Q: How can a small helical binder cover a surface where leucines, isoleucines and aromatic rings lie among lysines, arginines and acids? It has to shield the oily groups from water without burying unpaired charges. The target is a PqqD family protein from Clostridiaceae, and the design is a 64-residue minibinder.

Target: MFNNSKKQENFLLYIPVKNHKTFEEKNNRVYLIFHHDKLAERIARKLFKKPAITDIELDELGSEVWRLIDGNKNILQIIEKMKEKFGQKCEPINERLILFIRYLNKRNWINFKKSI

Starting binder: PSEEEVEEALEEAVEILQFKALQDEKLREEYPNTKEFKNFSPETILEILKKFAPSAYEYFKEFL

Predicted structure:
Amino acid sequence: MFNNSKKQENFLLYIPVKNHKTFEEKNNRVYLIFHHDKLAERIARKLFKKPAITDIELDELGSEVWRLIDGNKNILQIIEKMKEKFGQKCEPINERLILFIRYLNKRNWINFKKSI
Amino acid sequence: PSEEEVEEALEEAVEILQFKALQDEKLREEYPNTKEFKNFSPETILEILKKFAPSAYEYFKEFL
Repeated sequence: MFNNSKKQENFLLYIPVKNHKTFEEKNNRVYLIFHHDKLAERIARKLFKKPAITDIELDELGSEVWRLIDGNKNILQIIEKMKEKFGQKCEPINERLILFIRYLNKRNWINFKKSI
Repeated sequence: PSEEEVEEALEEAVEILQFKALQDEKLREEYPNTKEFKNFSPETILEILKKFAPSAYEYFKEFL
């Protein structure tokens, strides 16, 4: 039970912020750069002389979510912008977006600012 | 690569596909239960990667 001097954190009020070195944009699609650092270090160095990198193409919806991550919108605002642009096409947006953003954070493509 | 390295590569490939399915409608239509990726053979995972994540396919084909 939270004391009265602290507000319960609400993930929808978090503001995602991009890590700028981890993506490319081309042909109206976003490509996330995924590094295989752990696996590359364990596999014979003769096979990989460069860091192991995979481009992950986001579809139209994922690309738009990525573009809306601008350091100025919380997750609720991103949801509302997606509904405005895509309507029914993006449903069920809440669960899908939350999982997507949690994965982006887990893989260090984004961080969060404190809610205001 | 060792058996441990092959298993780790497979786990990472599965994680990439599960992430891709969160926002790739065609992948979800073909594989509605993405938790099942964990049960697929390495050969099957490579086929899915080739279709839906070609950069990952090029990387993992050497290990799987």

A: Each variant can be compared with the current lead, the best design so far. Nothing here is measured in an experiment: the structures and the effects on binding are all computed. Mutations are always in the binder, and the residues it touches belong to the target.

Q: In helix 1, E15 forms salt bridges with the target's K106 and R107, and K20 hydrogen bonds to the backbone of E57. What do E15K and K20A do?

A: They bring a large predicted loss, with no reliable placement of the binder. A lysine facing positive neighbours may be repelled, and alanine gives up the side-chain hydrogen bond, but the two effects cannot be separated.

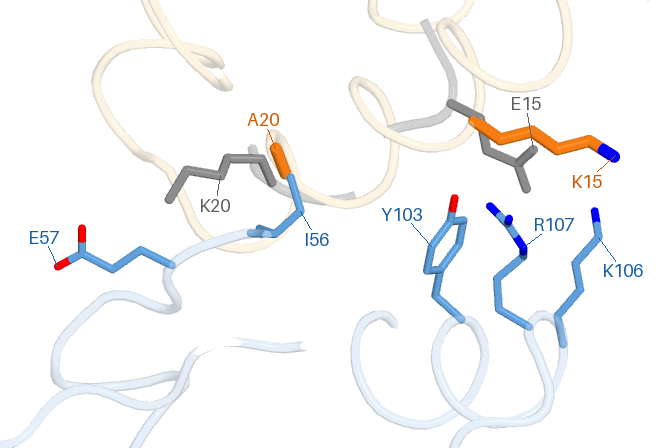
E15K and K20A near the target's E57, K106 and R107, with old side chains gray, new ones orange and target residues blue. Each close-up shows one of several predicted models, with close polar atoms joined by dashes; a bond that most other predictions lack is treated as absent in the text.

Q: E12 lies against the target's F34, hydrogen bonds to H36 and pairs with R107, while L22 touches L99. How about E12W with L22W?

A: That variant scores far below the starting design, and its binding mode is uncertain. Two bulky indoles may not fit along this helix face, and tryptophan cannot replace the glutamate's charge.

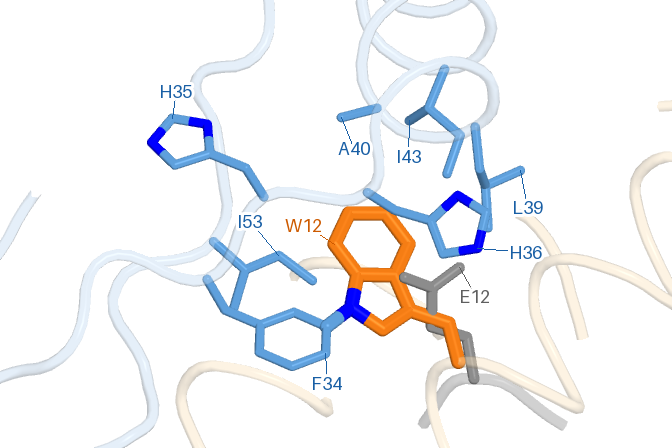
E12W beside the target's F34, H36 and L39.

Q: R28, in helix 2, sits near the target's similarly charged R96. Y59, in helix 5, rests on H36, L39 and A52. What happens with R28A and Y59E?

A: They are predicted to impair binding severely, and no convincing complex emerges. Any relief from repulsion is plausibly outweighed by putting a carboxylate where an aromatic ring covers a largely nonpolar patch.

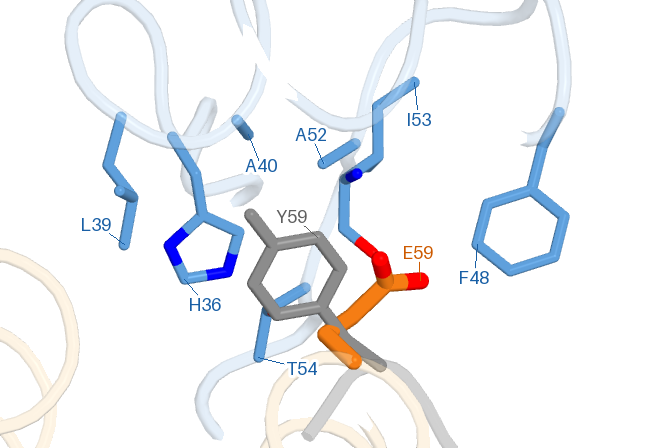
Y59E with the target's H36, L39 and A52.

Q: Take E4R, E15Q and E25L. E4 pairs with the target's R42, E15 with K106 and R107, and E25 only grazes D59.

A: This comes out far behind in the prediction, without a dependable pose. Removing three acids and placing an arginine near the target's R42 may spoil the charge match, though no single mutation can be blamed.

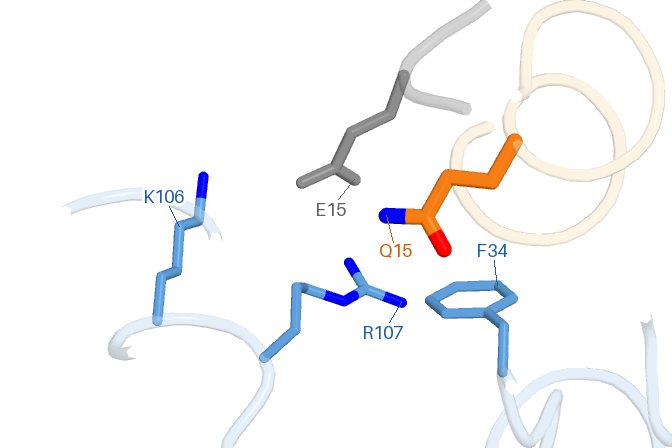
E15Q overlaid on the earlier design's pose, near the target's F34, K106 and R107.

Q: Q23, at the end of helix 1, touches the target's L58, D59 and F100 and hydrogen bonds to the D59 backbone. T34, in helix 3, has no lasting contact. What of Q23F with T34S?

A: The pair gives a large predicted gain and becomes the current lead. F23 settles among the target's L61, G62, V65, I93, R96 and F100, and the binder's R28 now leans against R96. Burying a ring in this mostly hydrophobic pocket probably repays the lost hydrogen bond. S34 still has no regular partner, so Q23F is the likelier cause, although it is not isolated.

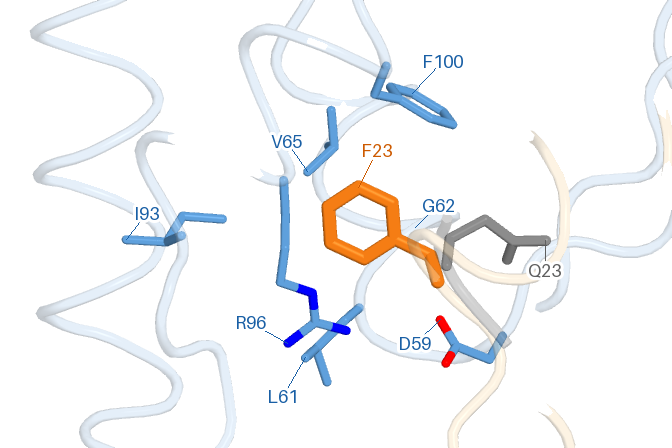
Q23F among the target's L61, G62, V65, I93, R96 and F100.

Q: F19 contacts the target's L32, I56, L58, F100, Y103 and L104. L22 touches L99 and F100, and its backbone hydrogen bonds to R96. Suppose both grow, with F19W and L22F?

A: The variant scores far below the current lead and cannot be placed with confidence. Both side chains remain hydrophobic, which suggests a problem of size or shape.

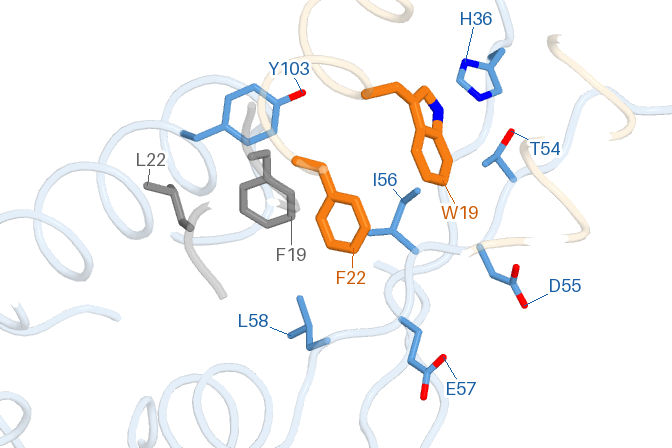
F19W and L22F overlaid on the earlier design's pose, with the target's I56, L58 and Y103.

Q: And shrinking that same F19, with F19V, alongside F63I, where F63 touches the target's I43?

A: That is predicted to be damaging. V19 reaches only F100 and Y103, while I63 still touches I43 and the binder's E15 gains contact with Y103. Valine probably leaves much of the hydrophobic hollow unfilled.

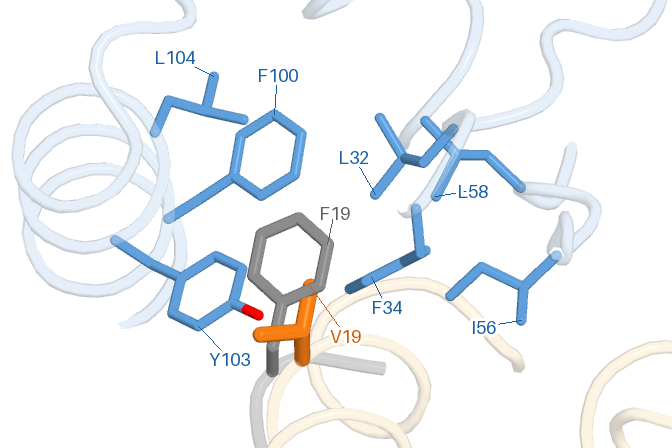
F19V amid the target's L32, I56, F100, Y103 and L104.

Q: P1 just brushes the target's L47, Y59 covers H36, L39 and A52, and F60 lies against H36. How do P1N, Y59F and F60Y fare?

A: They come out ahead in the prediction, and all three join the current lead. N1 hydrogen bonds to K46, F59 keeps the tyrosine's packing, and Y60 adds a hydrogen bond to H36. Elsewhere, the binder's E15 gains packing and a hydrogen bond with Y103, while E12 loses its bridge to R107. Adding polar contacts while preserving the rings may explain the gain, but the credit is shared.

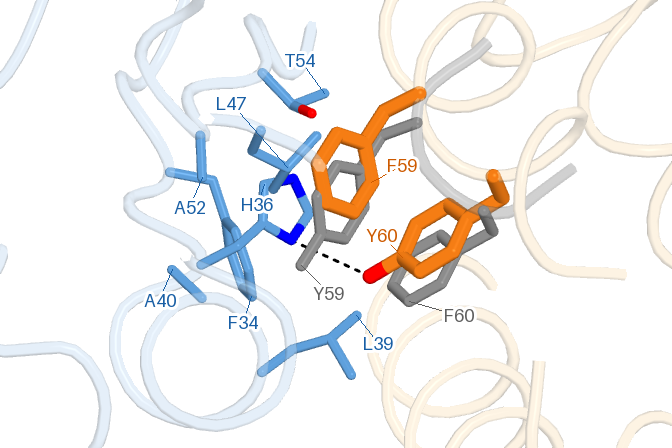
Y59F and F60Y by the target's H36, L39 and A52.

Q: E15 now engages the target's Y103 and K106, F19 fills its hollow and reaches W109, and D24 sits against the likewise acidic D59. What about E15L, F19L and D24G?

A: The predicted loss is large. The binder shifts, with L19 touching only F100, L15 lying against Y103 and R107, and the G24 backbone hydrogen bonding to D59. Hydrogen bonds from N1 to K46 and E12 to H36 disappear, as does E5's contact with I43. Leucine may anchor the helix less well than phenylalanine, though the other mutations could contribute.

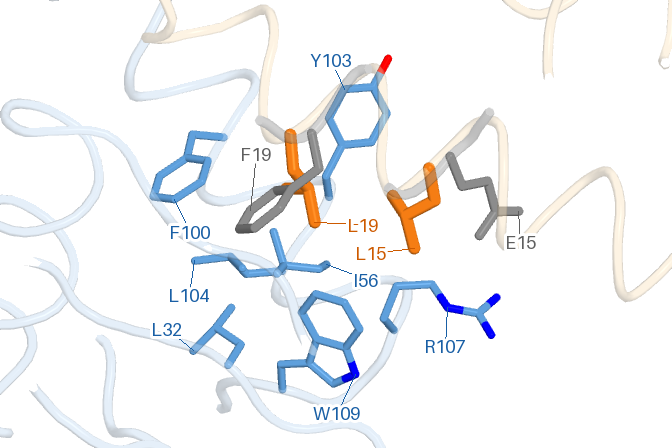
F19L and E15L near the target's F100, Y103, R107 and W109.

Q: N1 hydrogen bonds to the target's K46, and E25 now touches L61 and pairs with R96. What follows from N1Q and E25P?

A: They are predicted to be tolerated, scoring about level, so the current lead stays. Q1 scarcely reaches K46, and P25 rests on D59. The binder loses E15's hydrogen bond to Y103 and F23's contact with L97, but D24's charge no longer crowds D59. These effects may offset one another, and proline is often accepted at the start of a helix.

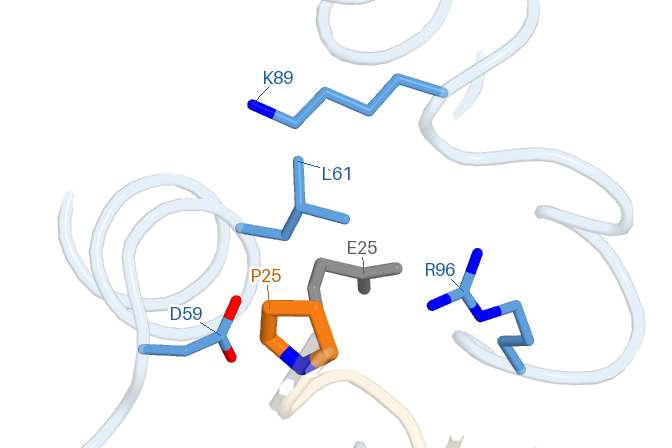
E25P near the target's D59, L61 and R96.

Q: Consider E12K with R28L. E12 touches the target's F34 and L39 and hydrogen bonds to H36, and R28 lies along R96.

A: This variant scores below the current lead. K12 trades those contacts for a salt bridge with D37, and L28 has no persistent partner. The binder gains contacts with the target's D59, D55 and A40 but loses others with I43, Y103 and W109. The new bridge apparently does not repay what is surrendered.

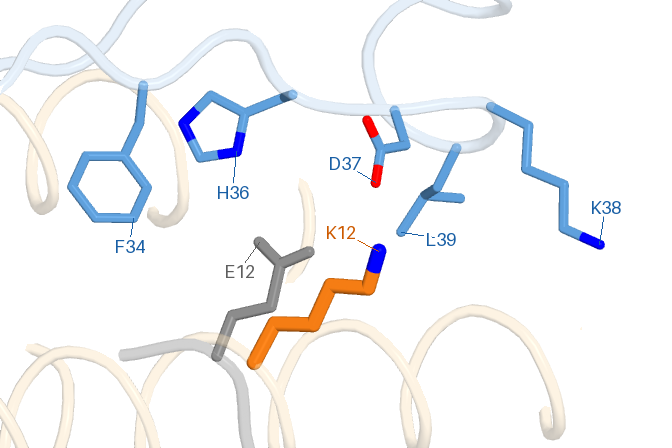
E12K with the target's F34, H36, D37 and L39.

Q: L22 sits on the target's L99 and F100, A56 skims T54 and D55, and F59 covers H36, L39 and A52. How do L22Y, A56S and F59H compare?

A: They are predicted to be severely damaging, leaving no trustworthy pose. Each adds a polar group that may be costly to bury, and tyrosine also needs more room than leucine.

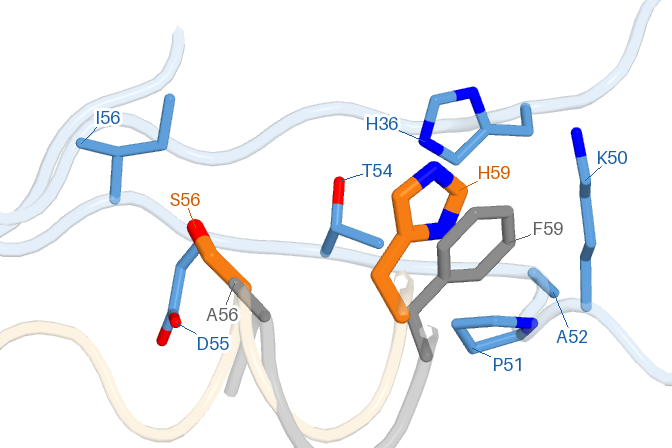
F59H and A56S beside the target's H36, A52, T54 and D55.

Q: What about E12Q, F23V and F63R? E12 bonds to the target's H36, F23 occupies the pocket around V65 and I93, and F63 touches I43.

A: The variant falls far behind in the prediction, and its placement is unresolved. Valine is probably too short for the pocket, while arginine brings charge to a nonpolar contact. The part played by E12Q is unclear.

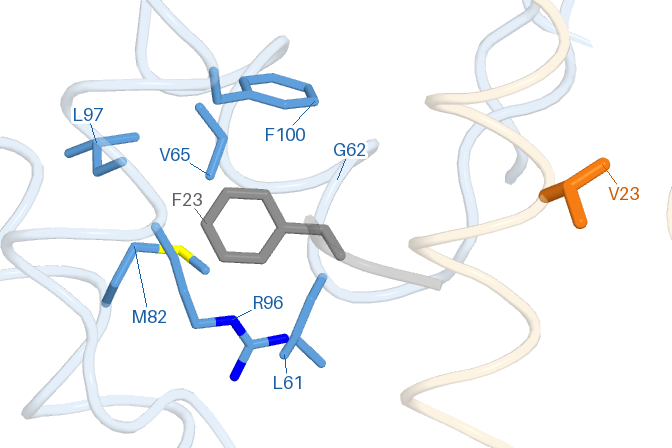
F23V overlaid on the earlier design's pose, among the target's L61, V65, L97 and F100.

Q: L22 and F23 both touch the target's F100, with L22 also on L99 and F23 inside its pocket. What do L22Y and F23H give?

A: A large predicted loss. Y22 retains L99 and F100 but lacks the backbone hydrogen bond to R96. H23 touches L58, D59, G62 and F100 and hydrogen bonds to D59, much like the original glutamine. The polar ring seems to favour the rim over the interior, and a new salt bridge from the binder's E62 to the target's K50 does not rescue the variant.

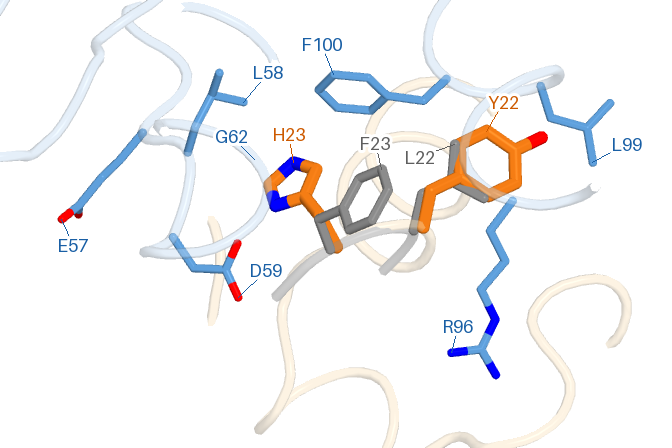
F23H and L22Y with the target's L58, D59, L99 and F100.

Q: S55 touches the target's D55 and hydrogen bonds to its backbone. What if S55Y accompanies F23E at the pocket?

A: Together they are predicted to impair binding greatly, with no well-defined complex. Burying a carboxylate among hydrocarbons is expensive, and tyrosine may crowd the close approach that serine allows.

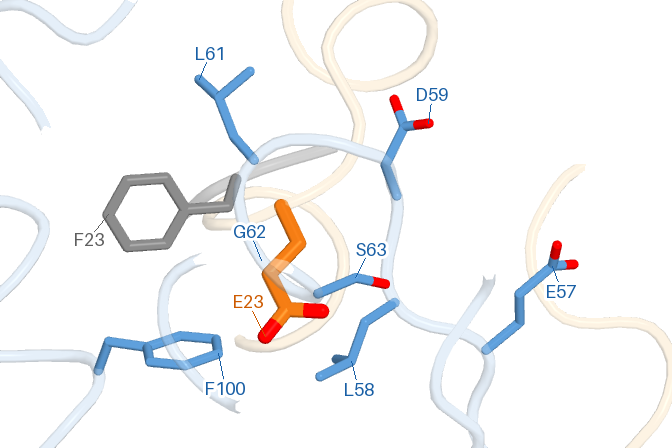
F23E overlaid on the earlier design's pose, by the target's D59, L61, G62 and F100.

Q: And E12Q, L22D and F63W, which alter the residues facing the target's H36, L99 and I43, respectively?

A: They score far below the current lead, and the binder finds no assured position. Aspartate is a plausible culprit, since it is charged against a nonpolar patch and supports helices less well than leucine, but it is not tested alone.

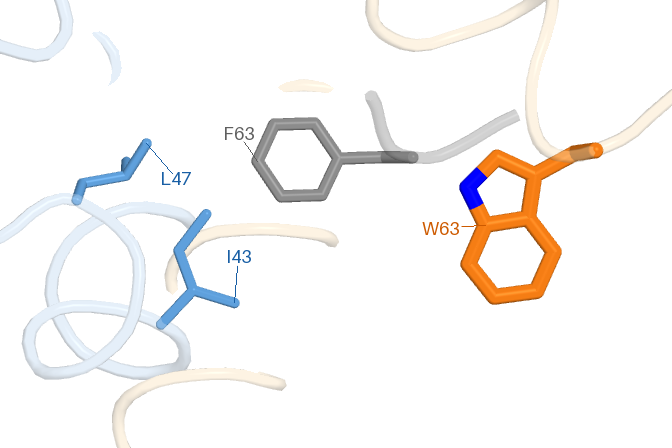
F63W overlaid on the earlier design's pose, next to the target's I43 and L47.

Q: E15 hydrogen bonds to the target's Y103 and pairs with K106, and F63 rests on I43. How does E15W do with F63I?

A: The prediction is essentially unchanged, and the current lead is kept. W15 spreads over F34, Y103, R107 and W109, I63 holds on to I43, and the binder's L22 gains contact with Y103. The binder's E25 replaces D24 as the acid close to D59. Broad packing may compensate for the lost polar bonds, so the salt bridge at position 15 appears replaceable.

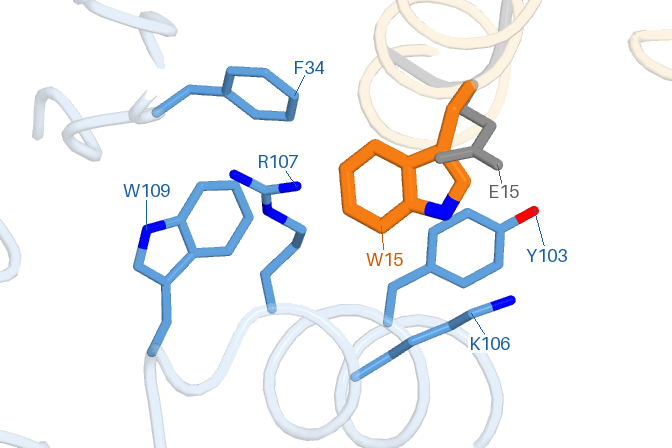
E15W among the target's F34, Y103, R107 and W109.

Q: N1 bonds to the target's K46, E25 meets L61 and R96, and R28 also touches R96. What comes of N1Q, E25W and R28Q?

A: This one lands far behind in the prediction. Q1 has only glancing contact with L47, W25 with D59 and K89, and Q28 with R96. The binder's E15 gains a bridge to R107 but loses its hydrogen bond to Y103. Since N1Q is tolerated alongside E25P, the likelier causes are tryptophan's bulk or loosening both helix 2 contacts with R96 together.

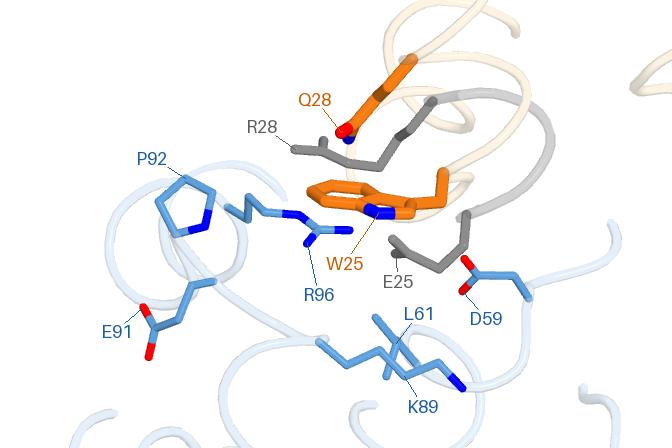
E25W and R28Q near the target's D59, K89 and R96.

Q: F23 and E25 both contact the target's L61 and R96. What is predicted for F23R with E25Y?

A: A large loss, with no credible docking arrangement. Arginine would bring positive charge into an oily pocket beside the target's R96, just as tyrosine removes the acid paired with it, which probably makes a poor match.

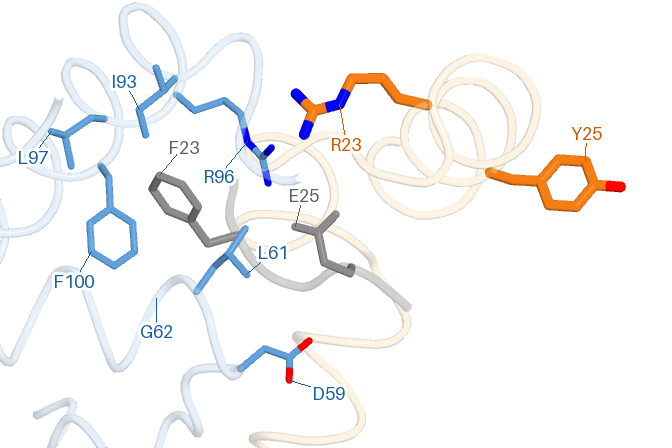
F23R and E25Y overlaid on the earlier design's pose, with the target's L61, I93, R96 and F100.

Q: Which design is best overall?

A: The one carrying P1N, Q23F, T34S, Y59F and F60Y. It scores far above the start, and its interface is confidently predicted.

Final binder: NSEEEVEEALEEAVEILQFKALFDEKLREEYPNSKEFKNFSPETILEILKKFAPSAYEFYKEFL

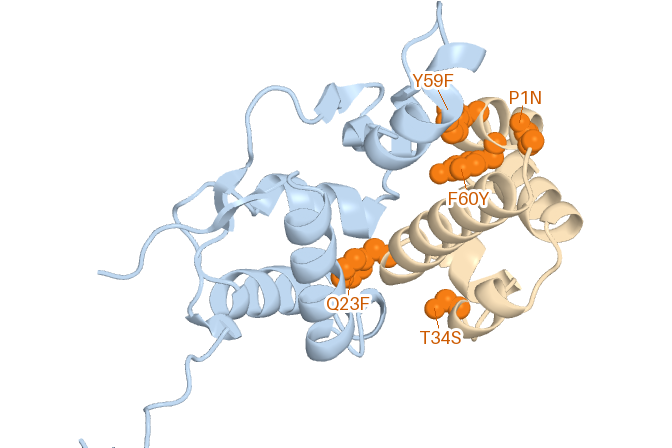
The whole final complex, with the target pale blue, the binder pale orange and side chains that differ from the start as orange spheres.

Q: What does this target want from a binder?

A: The predictions favour a helix presenting phenylalanines at 19 and 23, with leucine at 22. F19 fills the hollow lined by the target's L32, I56, F100 and Y103, and F23 occupies the pocket around V65, I93 and L97. On helix 5, they favour aromatic rings at 59 and 60 against the target's H36, with a nonpolar residue at 63 on I43.

Around that core, the favoured design pairs binder acids E5, E8 and E25 with the target's K46, R42 and R96, and keeps E12 hydrogen bonded to H36. Binder position 15 accepts glutamate or tryptophan, and 25 accepts proline.

The predictions argue against resizing F19, putting small, polar or charged residues at 23, adding bulk or charge at 22, and placing glutamate or histidine at 59. Because the mutations come in combinations, each of these preferences remains an inference.